# Variants of a minibinder against RspR

The target was the HTH-type transcriptional repressor RspR from Bacillota.

Target sequence: MEIQELQKRDNLSEKAYIAIKEMILSGRLKQGEAISINSMTEILGISRTPITNACQKLEFEKFLTIVPKQGVIVNSITIDDARELYELRAAIESYSAKRAFDNIKQSDIEILKESLKIQRKYVECGNVYEFMKEDTNFHKFLLSKYNNTQFFSVINTLYDRAFMASLKSGEKSKRLYNNLKEHENIIEALEKKDKDAFVEAVEINILNGFINLTGNYQFK

Starting binder sequence: MTREERLEKLYEKFEKFARENFSPDEVAEYLFEFYRGGALAGLFILVNRGYEDSELAEEIRKFLRS

Every structure and outcome described here was computed, and none rests on a binding measurement.

## Mutant 1: Glu29Ser and Tyr35Ala

With Glu29Ser and Tyr35Ala in binder helix 2, computed binding went up. Glu29 had sat near the target's Glu61, whereas serine hydrogen-bonded to target Tyr17 and Lys57. Ala35 gave up the tyrosine's packing against target Glu22. Relief of charge repulsion plausibly helped, though neither edit was tried alone. This mutant became the template, the base for subsequent edits.

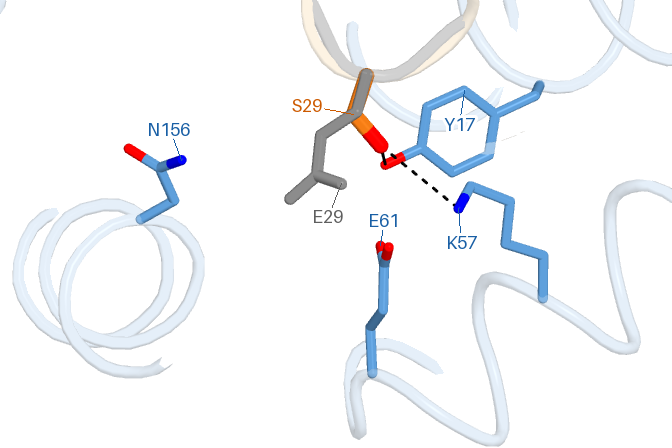
Glu29Ser beside target Tyr17, Lys57 and Glu61, with the old side chain gray, the new one orange and target residues blue. Only one of the repeated predictions is pictured each time, with dashes for its possible hydrogen bonds; the text follows the consensus of the predictions, so the two can differ.

## Mutant 2: Arg19Met

Arg19Met, in helix 1, sent computed binding sharply down. Arginine had formed a salt bridge with target Glu14, which uncharged methionine cannot replace. The mutant could not be placed reliably on the target, so the lost bridge was only an inferred cause.

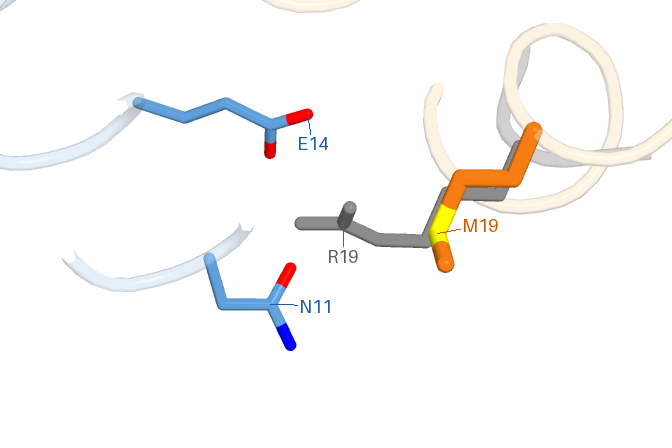
Arg19Met with target Asn11 and Glu14.

## Mutant 3: Asp25Pro and Asn48Glu

Combining Asp25Pro with Asn48Glu was expected to give a much weaker binder. Asp25 had made a backbone hydrogen bond with target Lys57, and Asn48 had rested against target Ser144 and Phe152. No dependable complex emerged. Proline may have disturbed helix 2, or a negative charge may have suited the aromatic patch poorly.

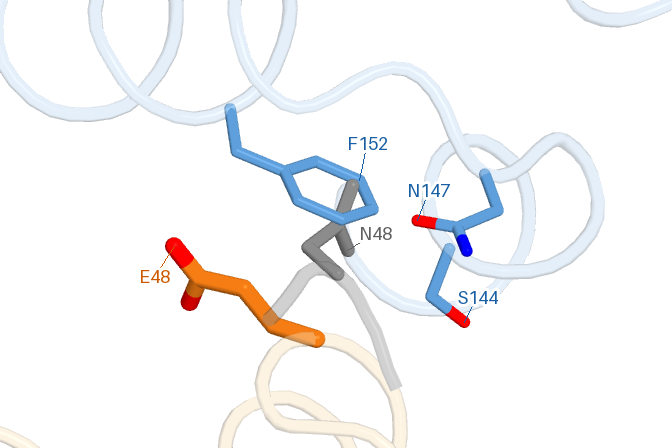
Asn48Glu near target Ser144, Asn147 and Phe152.

## Mutant 4: Arg36Tyr and Leu43Val

Computed binding fell steeply with Arg36Tyr and Leu43Val. Arg36 had bridged to target Glu22, hydrogen-bonded to Tyr129 and lain against Leu25, Lys133 and Phe163. The binder's Leu43 had touched target Phe141, which shorter valine might not reach. The new contacts were uncertain, and the two effects could not be separated.

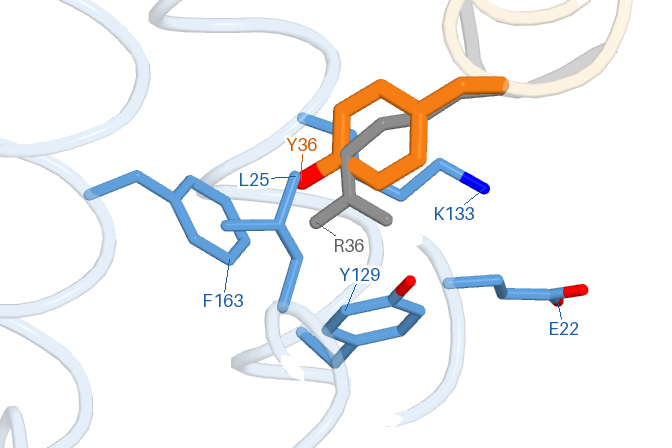
Arg36Tyr among target Glu22, Leu25, Tyr129, Lys133 and Phe163.

## Mutant 5: Leu40Pro

Leu40Pro, in helix 3, was predicted to make a weaker binder. Leucine had contacted target Asn137 and Phe141, while proline kept only Asn137. Binder Arg49 also left target Phe152. Reduced hydrophobic contact, perhaps with some helix strain, was the likely cost.

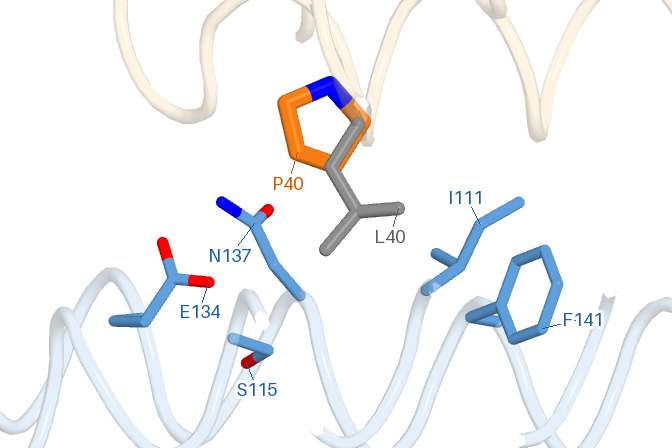
Leu40Pro with target Ile111, Asn137 and Phe141.

## Mutant 6: Ala28Glu and Asn48Gln

After Ala28Glu and Asn48Gln, computed binding went far down. Ala28 had nestled against target Glu14 and Tyr17, where glutamate would add bulk and like charge. Gln48 retained the amide chemistry that had faced target Ser144 and Phe152. Glu28 seemed the likelier cause, but there was no trustworthy bound structure to check.

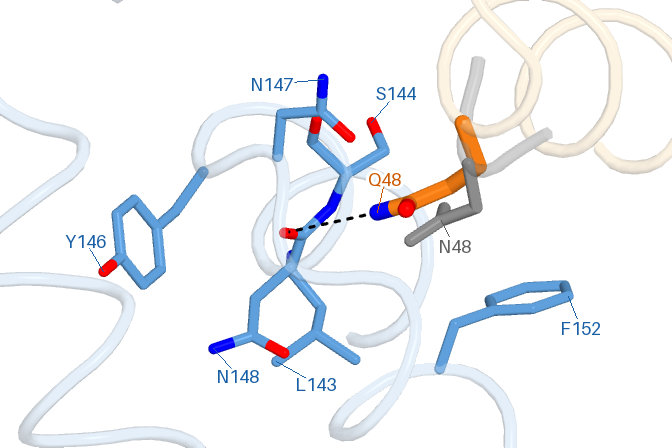
Asn48Gln near target Ser144, Asn148 and Phe152.

## Mutant 7: Phe32Leu and Arg36Lys

The helix 2 edits Phe32Leu and Arg36Lys gave a much weaker predicted binder. The Phe32 ring had covered target Ile18, Lys21, Glu22 and Leu25, adjoining the contacts of binder Arg36. Leucine offers less surface and lysine fewer hydrogen-bonding options. Either could have mattered, as the mutant's placement was unresolved.

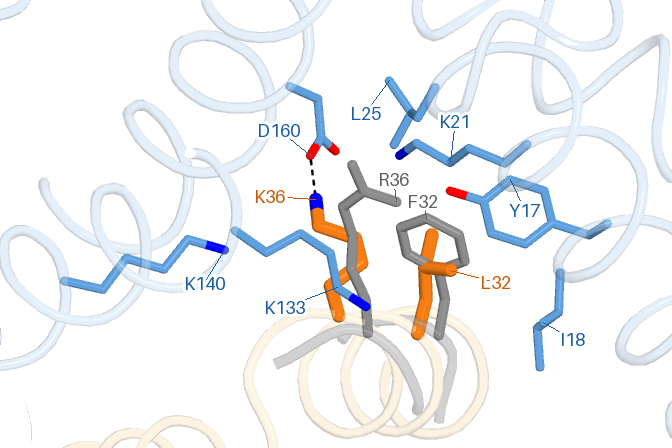
Arg36Lys and Phe32Leu with target Ile18, Lys21, Leu25 and Lys133.

## Mutant 8: Arg36Lys and Glu52Val

Pairing Arg36Lys with Glu52Val drove computed binding far down. The mutant found no convincing position on the target. Since the binder's loop residue Glu52 had made no lasting contact, suspicion fell on lysine, which may not engage target Glu22 and Tyr129 together as arginine's branched tip did.

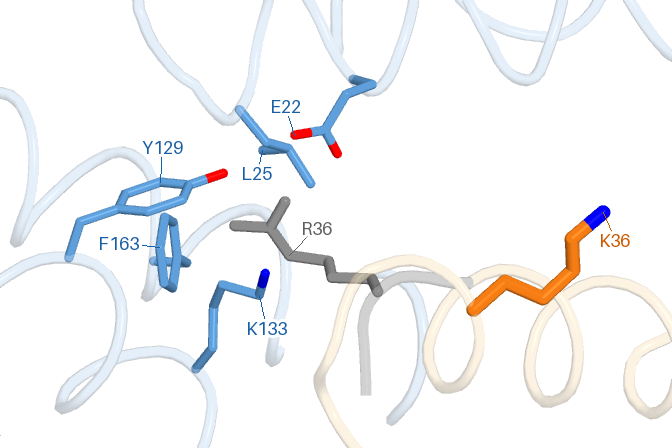
Arg36Lys, laid onto the template's pose, near target Glu22, Leu25 and Tyr129.

## Mutant 9: Arg19Thr and Tyr30Val

The mutant carrying Arg19Thr and Tyr30Val was expected to be a weaker binder. Arg19 had paired with target Glu14, and Tyr30 had leaned on target Phe152. Neither shorter replacement held a steady contact, so both losses may have contributed.

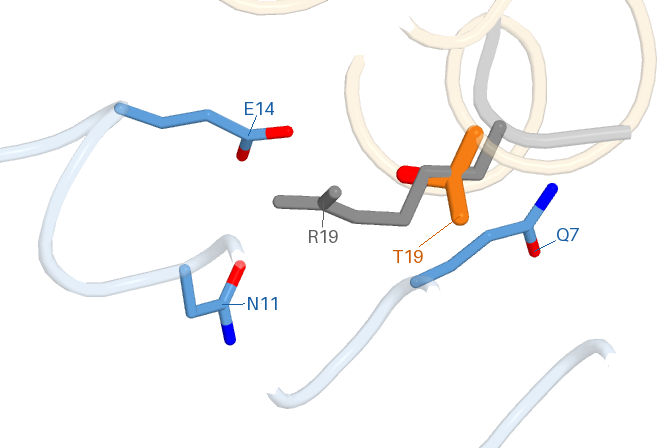
Arg19Thr beside target Gln7, Asn11 and Glu14.

## Mutant 10: Asn48Gln and Lys62Arg

When Asn48Gln and Lys62Arg were added to the template, still mutant 1, computed binding went up greatly. Gln48 met target Ser144 and Phe152 as asparagine had, and position 62 in helix 4 made no stable contact either way.

Elsewhere, binder Leu43 gained target Ile111, binder Phe44 traded target Ser144 for Asn137 and Phe141, and binder Ser29 lost its bond to target Tyr17. The longer amide may have let helix 3 settle differently, although the credit belonged to the pair. This mutant became the template.

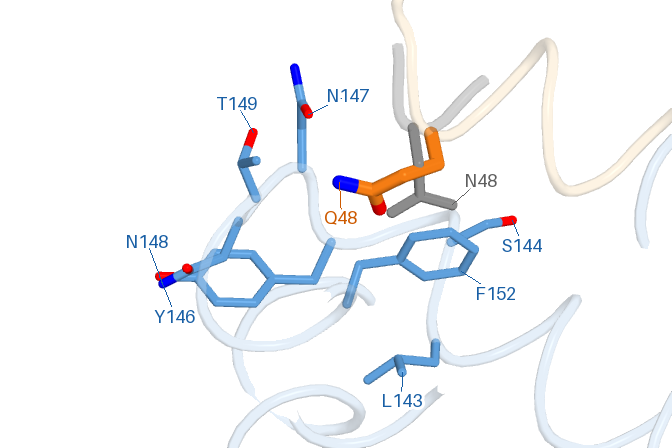
Asn48Gln with target Ser144, Asn148, Thr149 and Phe152.

## Mutant 11: Gly37His and Leu64Ala

Gly37His with Leu64Ala lowered computed binding greatly. Histidine kept glycine's backbone bond to target Asn137 and added contacts with Lys133 and Thr136, while Ala64 still touched target Ile111. However, binder Leu40 exchanged target Phe141 for Ile111, which binder Leu43 lost. Bulk at position 37 may have displaced helix 3, or alanine may have covered too little.

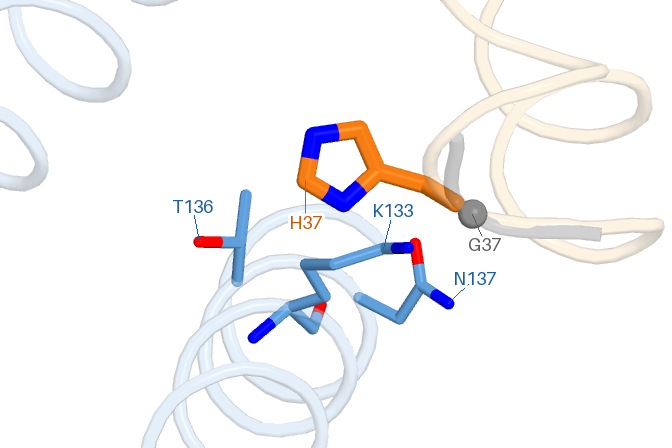
Gly37His against target Lys133, Thr136 and Asn137.

## Mutant 12: Glu33Leu and Arg65Glu

Glu33Leu plus Arg65Glu yielded a far weaker binder in the prediction. Leu33 touched target Asn156 but forfeited a salt bridge to Lys140, which may have mattered more than escaping repulsion from Asp160. Arg65 had only grazed target Glu110, Ile111 and Glu114, and glutamate made no persistent contact with that acidic patch.

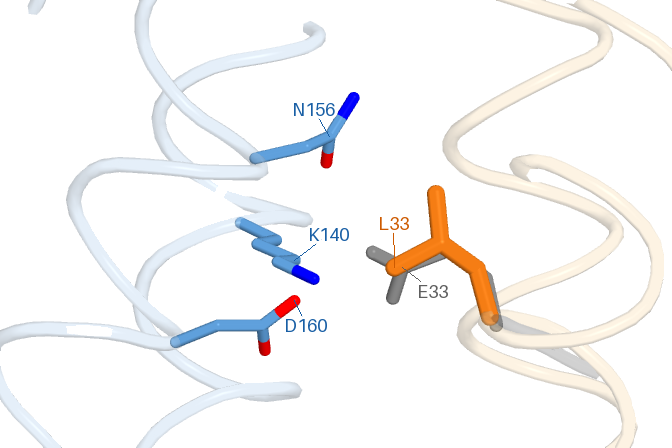
Glu33Leu near target Lys140, Asn156 and Asp160.

## Mutant 13: Arg36Tyr and Gln48His

Arg36Tyr and Gln48His left computed binding about level, and the template stayed. Tyrosine lost the salt bridge but lay against target Glu22, Leu25, Tyr129 and Lys133, hydrogen-bonding to the last two. His48 kept target Phe152 and swapped Ser144 for Thr149. This tolerance cast suspicion on Leu43Val in mutant 4, though the templates differed.

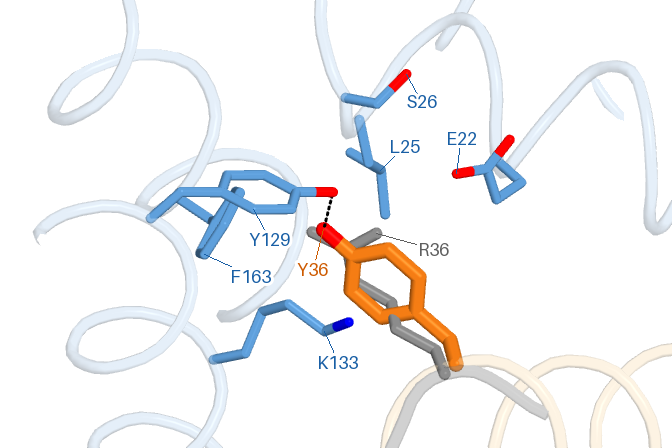
Arg36Tyr with target Glu22, Leu25, Tyr129 and Lys133.

## Mutant 14: Leu43Phe

Leu43Phe alone caused a large drop in computed binding. Leucine had spanned target Ile111 and Phe141, whereas phenylalanine touched only Phe141. Neighbouring binder Phe44 also lost target Asn137 and Phe141, suggesting that the rigid ring fitted poorly and shifted the helix.

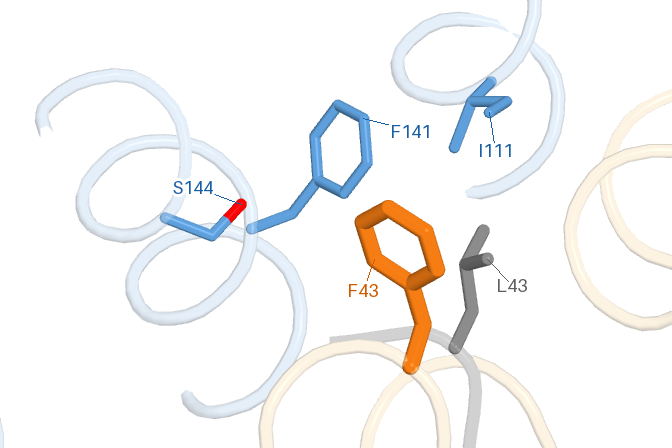
Leu43Phe beside target Ile111, Phe141 and Ser144.

## Mutant 15: Glu52Asp and Arg61Met

With Glu52Asp and Arg61Met, the binder was expected to be much weaker. In this template, Glu52 had bridged to target Lys145 and Arg61 to target Asp108, though each also lay near a like charge. Both bridges vanished, a plausible cause, leaving only Met61 against target Ile111.

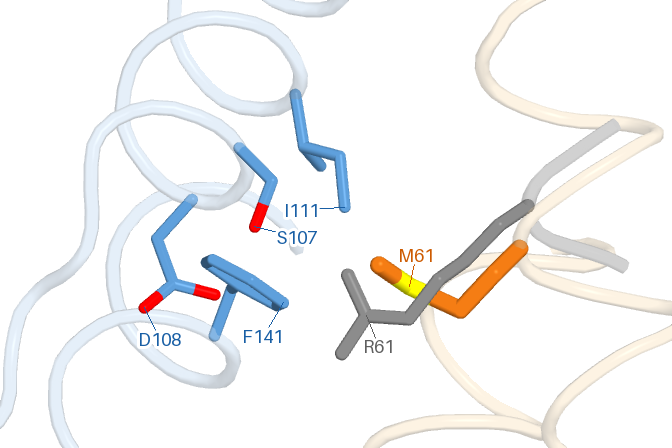
Arg61Met near target Asp108 and Ile111.

## Mutant 16: Arg19Leu

Arg19Leu took computed binding far down. The salt bridge to target Glu14 disappeared, and leucine found no steady partner. Like methionine and threonine, it lacks the positive charge this site appeared to favor.

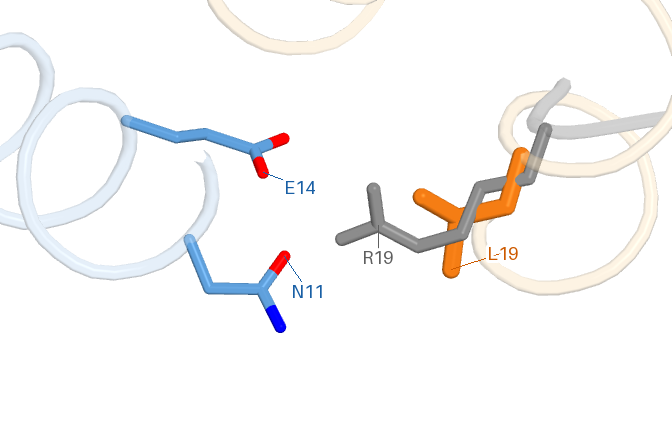
Arg19Leu with target Asn11 and Glu14.

## Mutant 17: Phe44Ser

Phe44Ser was expected to give a stronger binder. The ring had contacted target Asn137, Lys140 and Phe141, and serine instead hydrogen-bonded to the Phe141 backbone. Binder Ile45 reached target Phe152, and binder Glu33 bonded to target Asn156 and no longer lay close to Asp160. The smaller residue may have allowed a better fit, and the edit was kept.

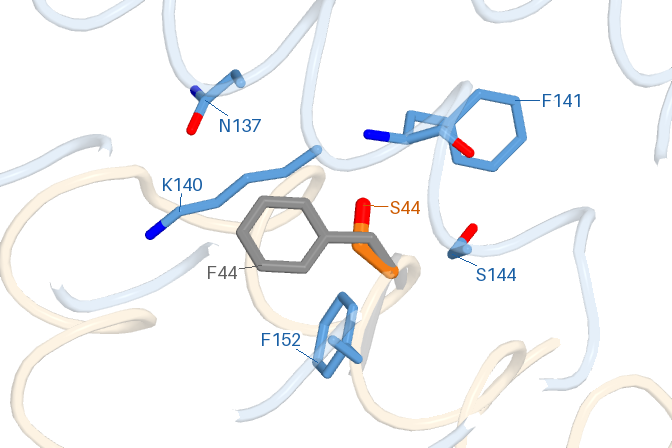
Phe44Ser among target Asn137, Lys140, Phe141 and Phe152.

## What the predictions favor

Mutant 17 was the best design overall, carrying Glu29Ser, Tyr35Ala, Phe44Ser, Asn48Gln and Lys62Arg. Its computed binding was far above the start's, and its interface was modelled with confidence.

Final sequence: MTREERLEKLYEKFEKFARENFSPDEVASYLFEFARGGALAGLSILVQRGYEDSELAEEIRRFLRS

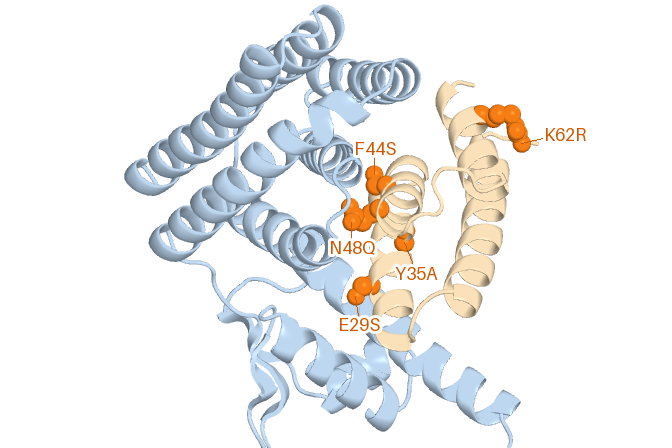
The final complex, with the target pale blue, the binder pale orange and side chains that differ from the start as orange spheres.

On binder helices 1 and 2, the predictions favored salt bridges from Arg19, Glu33 and Arg36 to target Glu14, Lys140 and Glu22, respectively, with the clearest evidence for Arg19. Tyrosine at 36 was tolerated in one pairing. The best design also kept aromatic Phe32 over target Ile18 and Leu25, and small residues at 28, 29 and 37, although these positions were edited only in pairs.

On helix 3, the predictions favored leucines at 40 and 43 against target Phe141, a small hydrogen-bonding residue at 44 and neutral, polar Gln48 by target Phe152. They argued against proline at 40, phenylalanine at 43 and uncharged residues at 19. Less certainly, they disfavored lysine at 36, glutamate at 28 or 48, and giving up the binder's Glu52 and Arg61 together.